The surface of DNA primase that the binder covered was made mostly of β-strands, with exposed aromatic and aliphatic side chains and a few charged residues nearby. The binder was a nanobody, numbered here sequentially along its chain rather than by an antibody scheme. Nothing was assayed: all structures and effects on binding were computed predictions.

Target sequence: MNVLDVLKSKGVTDSHKVWLDLEGNKATFPLFATDGRLVGFQQYTPDAPKKHKEPSKARYFTWSSEPALWGLDTVNPNDTLVFVTEAVFRATALQRLGVNAVSALGSSMHKPLLRLLNNHQTYKFVWVGDPDNAGAKLCKKFKHGGMQSPKDLDDMSDTELLMFSKVLLDNYR

Starting nanobody: QLQLVESGGGLVQAGGSMRLSCAASRNIADFAMGWHRQAPGKQRELVAKIIPPYTEAADSVKGRFTISRDNTKNTVYLQMNSLKVEDTAVYYCAAASFGGHPDYWGQGTQVTVSS

In silico complex, binder last:
Amino acid sequence: MNVLDVLKSKGVTDSHKVWLDLEGNKATFPLFATDGRLVGFQQYTPDAPKKHKEPSKARYFTWSSEPALWGLDTVNPNDTLVFVTEAVFRATALQRLGVNAVSALGSSMHKPLLRLLNNHQTYKFVWVGDPDNAGAKLCKKFKHGGMQSPKDLDDMSDTELLMFSKVLLDNYR
Amino acid sequence: QLQLVESGGGLVQAGGSMRLSCAASRNIADFAMGWHRQAPGKQRELVAKIIPPYTEAADSVKGRFTISRDNTKNTVYLQMNSLKVEDTAVYYCAAASFGGHPDYWGQGTQVTVSS
């Protein structure tokens, strides 16, 4: 599985910040703190196993010096509604439809970061969880609400994704 | 714009050490930086990367090569120890733009390891 083909199919474009290592079949996404500092990364290797004794050789390898979100740099400031998803590719699926989305890189969130999002003066952050029990937990913790998708956003057809994005916008805009 | 200039290459005997430097034209605190190498007839390969404070070296050089940087001098280093003939290559400094544009690259410096 070629990393460049996967990125294209998952809605990653030239406007996204990605460091490509094509020989290693890897993509690295930068993670920024809310003040814009580069504080970490998530490395994606599509042909790697989900788990590995060496964390850097797993399919997803995430490292940061402090709690961070993927995609704060992608937010269109003209729209104050921002969805928070469990994975980069869930967020980029929504972004293809012109919707602001970022990722927590999982189904849990550090309490200080959650407080910053809930108290944010400009943006209204809304949780979009995967359809499992872990994805449901943060729905109640986001001040502005949350819901679960019926299937992983990046596994939806274009029609399914468009319809679900309408549900999101109707409920939270 | 970011310009990168490598220095410190040359001829060294197997088992020897060498330190490469990469001078950047401006502050690099917000960049991921890396060293790559290209031997004749081979594809360019990543040798080491630094996303401070995280560093990583390729398996082929792990334990022998160390990447570091000095933000006050806008300089990235590659310390190469226990050099082998197969380490012979042109070494390039690179900075990740993260903006979908090509990464920034230096002109390269030749390292030749003789037996």

In the starting model, the target's Trp19 was surrounded by side chains from the nanobody's binding loops: Ala32 of CDR1, Lys49 and Ile51 of CDR2, and Ala96 and Phe98 of CDR3. Binder Tyr54 lay against an aromatic patch formed by the target's Phe41, Phe61 and Trp63. Binder Lys49 also hydrogen-bonded to target Gln43, and framework Asp59 formed a salt bridge with target Lys57. Each mutant was made from, and compared with, the running best, initially this design.

## Mutant 1: F98E

Bearing the F98E mutation, the binder was predicted to bind less strongly. Phe98 had rested against the target's Lys17, Val18, Trp19 and Pro30, with a backbone hydrogen bond to Lys17. The glutamate mutant could not be placed reliably, probably because a charged group was a poor substitute for a ring on this largely nonpolar surface. Phe98 stayed.

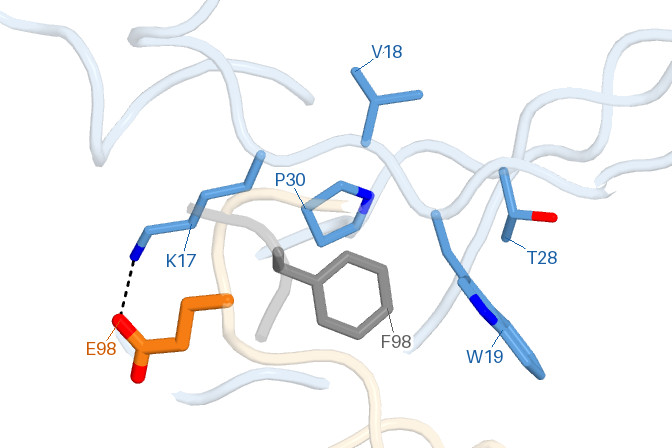
F98E beside target Lys17, Val18, Trp19 and Pro30, with the old side chain in gray, the new one in orange and target residues in blue. Dashes in these pictures mark polar contacts in a single prediction; the text counts only contacts that most of the models share.

## Mutant 2: Y54W

Y54W was a predicted loss for binding. Tyr54 had fitted against the target's Phe41, Phe61 and Trp63, whereas tryptophan left the binding geometry uncertain. Its larger ring system may not have suited the shape of the patch, and tyrosine was retained.

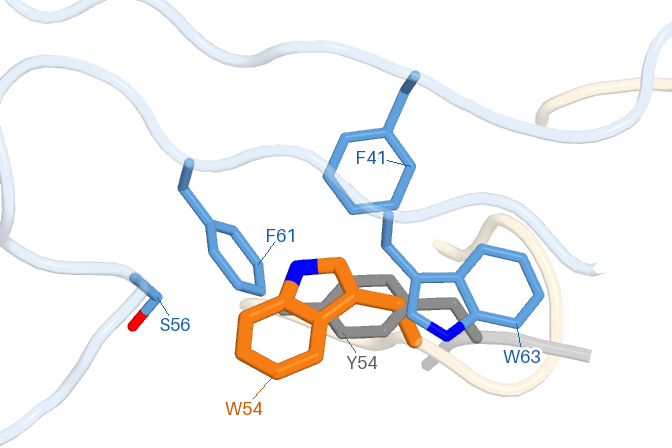
Y54W among target Phe41, Phe61 and Trp63.

## Mutant 3: A96E

With A96E in place, the binder was expected to bind worse. Ala96 had touched target Trp19, and the mutant gave no dependable complex. Shielding a carboxylate from water against an indole ring would plausibly be costly. The starting design remained the running best.

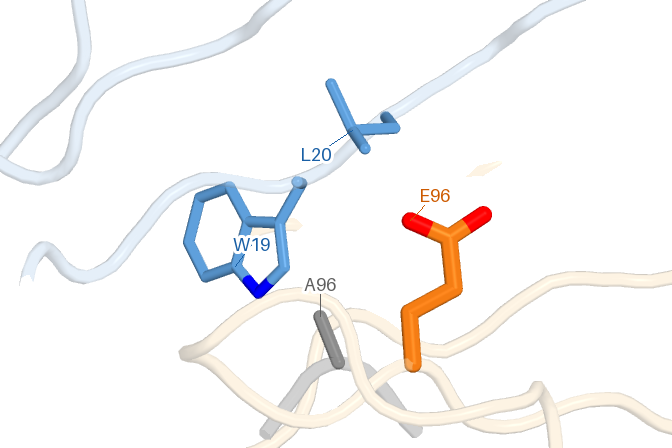
A96E beside target Trp19 and Leu20.

## Mutant 4: M33I and P53D

Carrying M33I and P53D, the binder was predicted to bind more strongly. In CDR1, Met33 had grazed target Trp19, while Ile33 made no lasting contact. In CDR2, Asp53 touched target Trp63 more lightly than proline had, but neighboring Pro52 gained contact with target Leu38. Removing a proline may have let the loop settle differently, although neither mutation was tested alone. Both were carried forward.

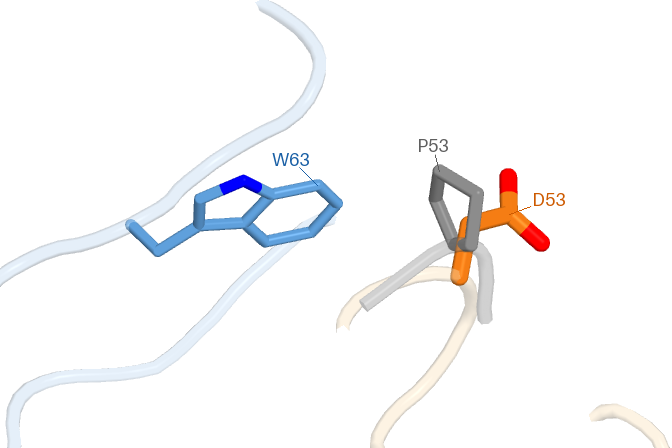
P53D beside target Trp63.

## Mutant 5: I51Y and G99D

Together, I51Y and G99D were a large computed loss for binding. Ile51 had lain against the target's Trp19 and Phe41, and Gly99 of CDR3 had brushed target Lys17. No reliable arrangement emerged for the mutant. Crowding at position 51 or lost backbone freedom at 99 could have been responsible, and both mutations were discarded.

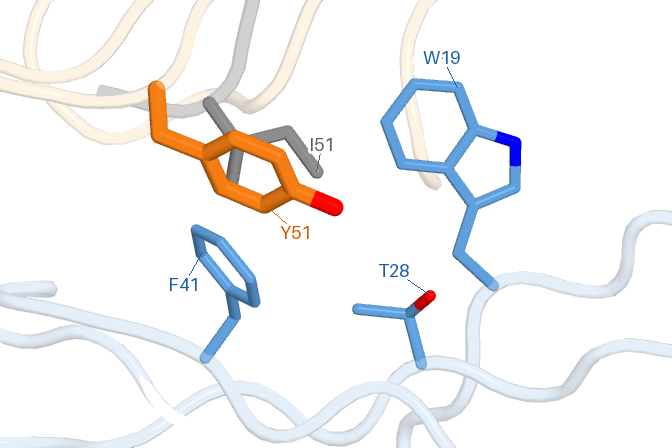
I51Y among target Trp19, Thr28 and Phe41.

## Mutant 6: A96F

With A96F in place, the binder was expected to bind better. Like alanine, Phe96 met target Trp19, presumably offering the indole more nonpolar surface. Elsewhere, binder Pro52 gained contact with target Val39. This mutant became the running best.

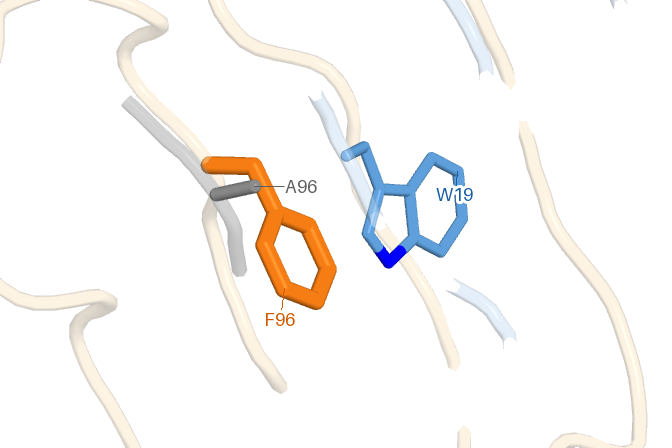
A96F beside target Trp19.

## Mutant 7: F96V

Bearing F96V, the binder had about the same predicted affinity. Valine preserved the contact with target Trp19, suggesting that a modest hydrophobic side chain could serve here as well as a ring. Phe96 was kept.

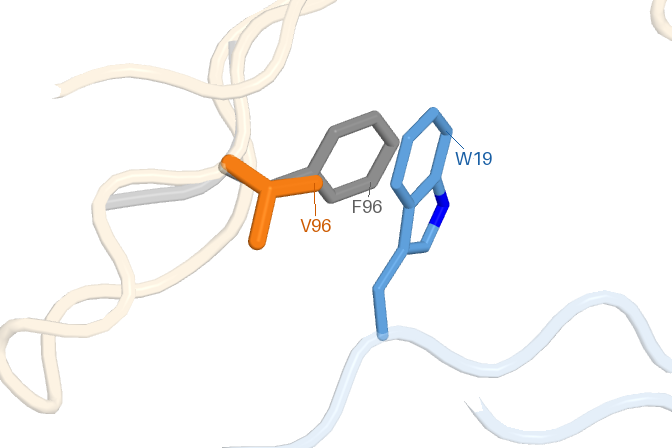
F96V beside target Trp19.

## Mutant 8: I51V and P52G

The pair I51V and P52G was a large predicted loss for binding. Val51 still reached target Phe41 but no longer Trp19, and Gly52 gave up proline's contacts with target Leu38, Val39 and Trp63. Binder Asp59 also came near the like-charged target Glu54, while binder Lys62 moved away from target Lys57. Reduced nonpolar packing was the likely cause, though it could not be assigned to either mutation. Neither was kept.

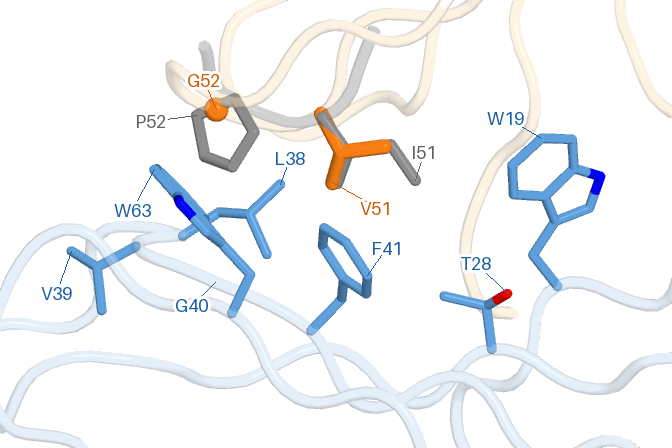
I51V and P52G with target Trp19, Leu38, Val39, Phe41 and Trp63.

## Mutant 9: F96L and F98I

With F96L and F98I in place, the binder was expected to bind far worse. Both phenylalanines had contacted target Trp19, and Phe98 had also spread over Lys17, Val18, Pro30 and Leu38. The mutant had no well-defined placement and was dropped. Because valine had been tolerated at 96, suspicion fell on the loss of the ring at 98, but that change was not isolated.

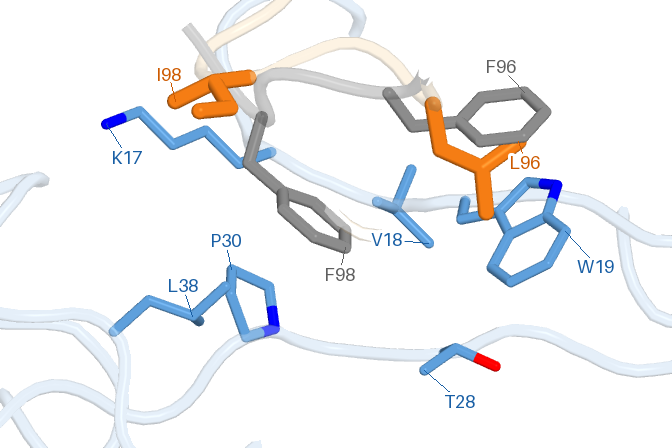
F96L and F98I, overlaid on the earlier design's pose, with target Lys17, Val18, Trp19, Pro30 and Leu38.

## Mutant 10: I51R

Bearing I51R, the binder was predicted to bind far less strongly. Isoleucine's packing against target Trp19 and Phe41 gave way to a complex that could not be modeled with confidence. A long, charged side chain probably suited neither the space nor its hydrophobic lining. Ile51 stayed.

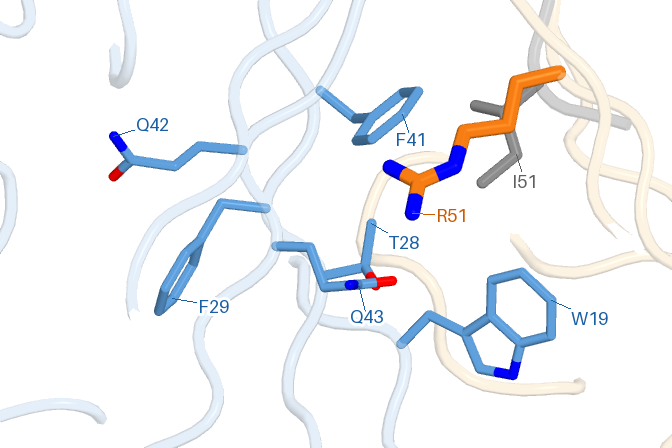
I51R, overlaid on the earlier design's pose, with target Trp19, Thr28, Phe41 and Gln43.

## Mutant 11: F96Y

F96Y was essentially neutral for predicted binding. Tyrosine leaned on target Trp19 as phenylalanine had, and its hydroxyl apparently brought little benefit or cost. The running best kept Phe96.

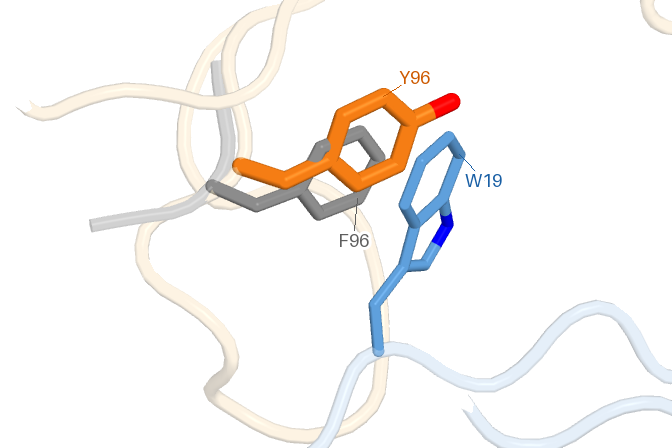
F96Y beside target Trp19.

## Mutant 12: I51W and Y54M

With I51W and Y54M in place, the binder was expected to bind much worse. Between them, the original residues had covered the target's Trp19, Phe41, Phe61 and Trp63, but the mutant found no convincing position. Excess bulk at 51, loss of the ring at 54, or both might have explained this. The pair was rejected.

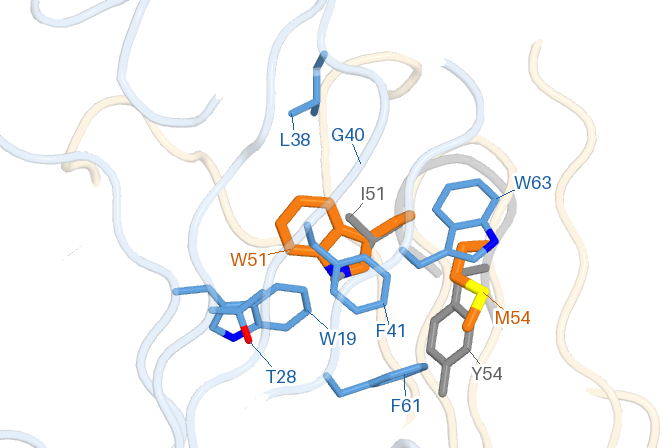
I51W and Y54M with target Trp19, Phe41, Phe61 and Trp63.

## Mutant 13: Y54H

Carrying Y54H, the binder was predicted to bind far less strongly. Histidine still touched the target's Phe41, Phe61 and Trp63, so the contacts alone did not explain the result. Its smaller, more polar ring may have interacted less favorably with the same neighbors. Tyr54 was retained.

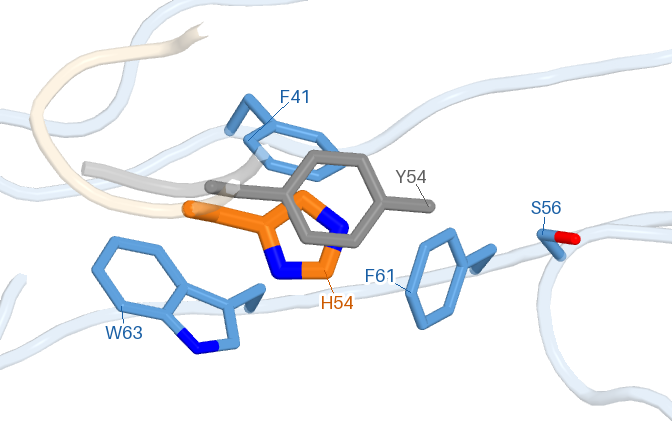
Y54H among target Phe41, Phe61 and Trp63.

## Mutant 14: D30I and K49P

D30I with K49P was a large computed loss for binding. Asp30 of CDR1 had contacted target Leu38, while Lys49 had lain along target Trp19 and hydrogen-bonded to Gln43. The mutant's placement was uncertain. Proline could not have supplied that bond and may have distorted the backbone, although D30I might also have contributed. Both were discarded.

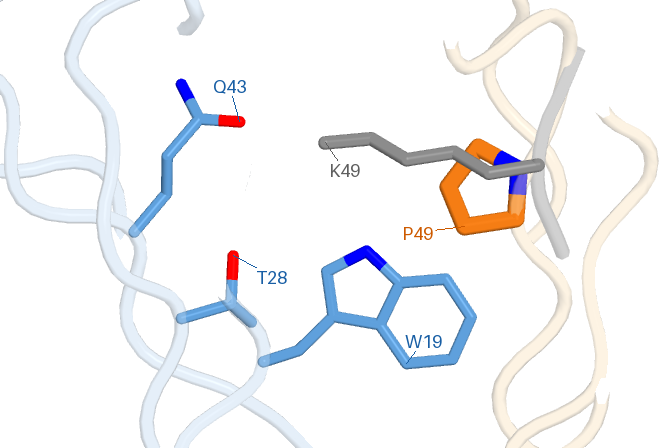
K49P with target Trp19, Thr28 and Gln43.

## Mutant 15: D30S and F31E

With D30S and F31E in place, the binder was expected to bind worse. Ser30 only skimmed target Leu38, against which aspartate had packed, and Glu31 lost phenylalanine's faint contact with the same residue. CDR1 thus seemed to cover this leucine less well, and the running best was unchanged.

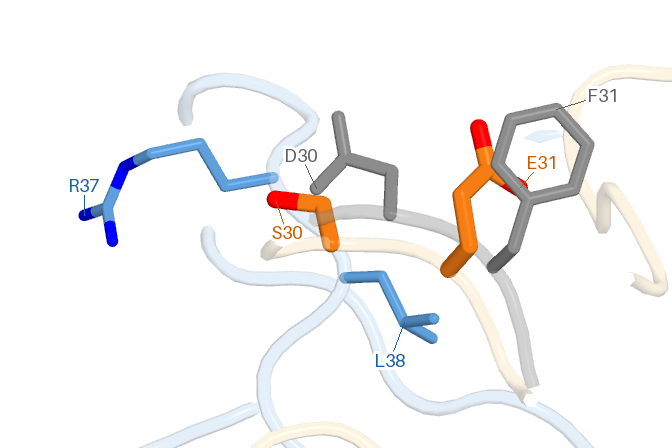
D30S and F31E beside target Arg37 and Leu38.

## Mutant 16: F98W

Bearing F98W, the binder was predicted to bind more strongly. Tryptophan kept phenylalanine's contacts with target Lys17, Val18, Trp19, Pro30 and Leu38, reached Thr28 as well, and formed a backbone-to-backbone hydrogen bond with Val18. The broader ring apparently fitted this part of the surface more fully. F98W was carried forward.

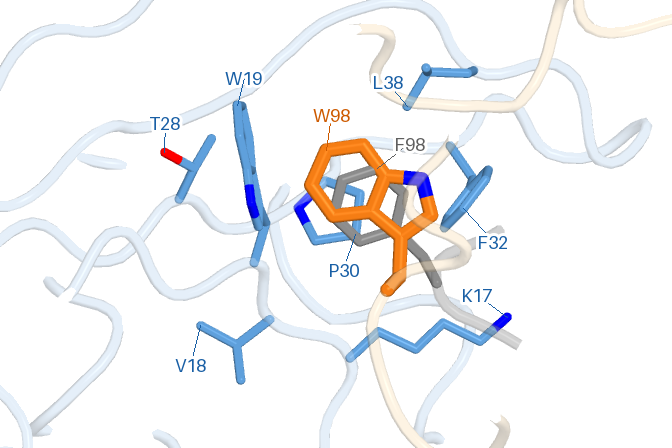
F98W among target Lys17, Val18, Trp19, Thr28, Pro30 and Leu38.

## Mutant 17: P52L and D103E

Together, P52L and D103E were a predicted gain for binding. Leu52 met target Leu38, Val39 and Trp63, as proline had. In CDR3, Glu103 lightly touched target Trp19 and Leu20, where aspartate had made no persistent contact. Binder Phe96 gained target Val18, while binder Leu46 and Trp98 lost target Trp19 and Leu38, respectively. These mixed shifts singled out neither mutation, and both entered the running best.

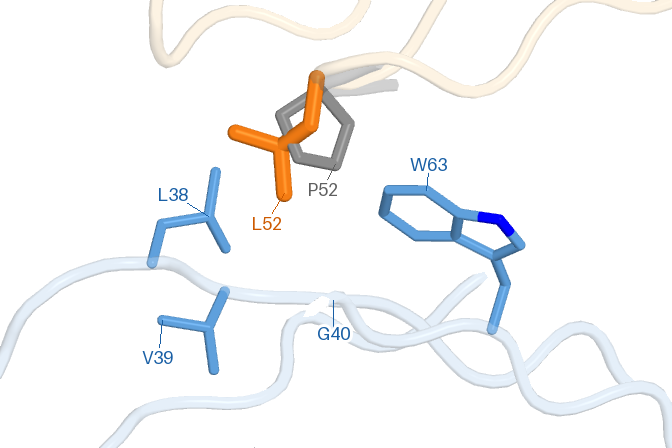
P52L beside target Leu38, Val39 and Trp63.

## Mutant 18: H101N

With H101N in place, the binder was expected to bind about as well as before. Neither side chain at this CDR3 position engaged the target consistently, which probably explained the indifference, although framework Leu46 picked up a contact with target Asp21. His101 was kept.

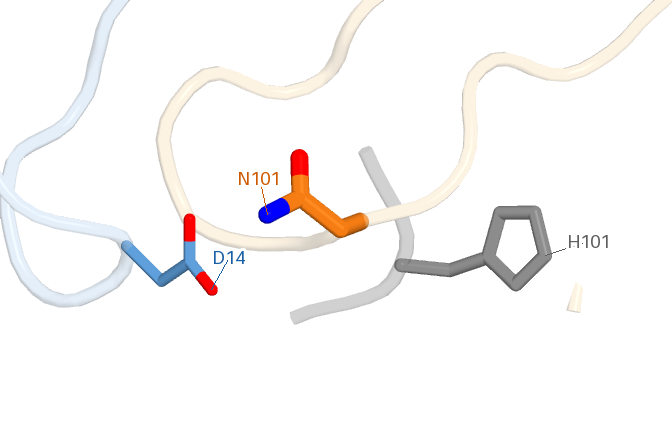
H101N with target Asp14.

## The final design and the target's preferences

The overall best was mutant 17, which carried M33I, P52L, P53D, A96F, F98W and D103E. It was predicted to bind far better than the starting design, and its interface was modeled with confidence.

Final nanobody: QLQLVESGGGLVQAGGSMRLSCAASRNIADFAIGWHRQAPGKQRELVAKIILDYTEAADSVKGRFTISRDNTKNTVYLQMNSLKVEDTAVYYCAAFSWGGHPEYWGQGTQVTVSS

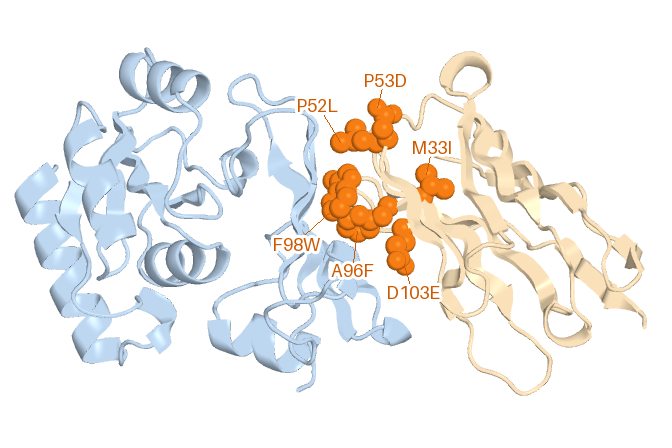
The whole final complex, with the target in pale blue, the binder in pale orange and the side chains that differ from the start as orange spheres.

The predictions favored a binder that enclosed target Trp19 with nonpolar surface. At binder position 96, phenylalanine improved on alanine, and valine or tyrosine served about equally well. Position 98 favored a large aromatic residue, with tryptophan finally resting on target Trp19, Thr28, Phe29 and Pro30.

In CDR2, the predictions favored a closer match of size and shape: isoleucine at 51 to span target Trp19 and Phe41, and tyrosine at 54 against target Phe41, Phe61 and Trp63. Leucine or proline at 52 covered target Leu38, Val39 and Trp63. Around this core, binder Lys49 hydrogen-bonded to target Gln43, and binder Asp59 and Lys62 formed salt bridges with target Lys57 and Glu54, respectively, though none of these links was tested in isolation.

The clearest changes to avoid, on these predictions, were charged side chains at 51, 96 or 98 and tryptophan or histidine in place of Tyr54. Resizing Ile51, putting glycine at 52 or proline at 49, and thinning CDR1's contact with target Leu38 also looked unfavorable, but that evidence came only from paired mutations.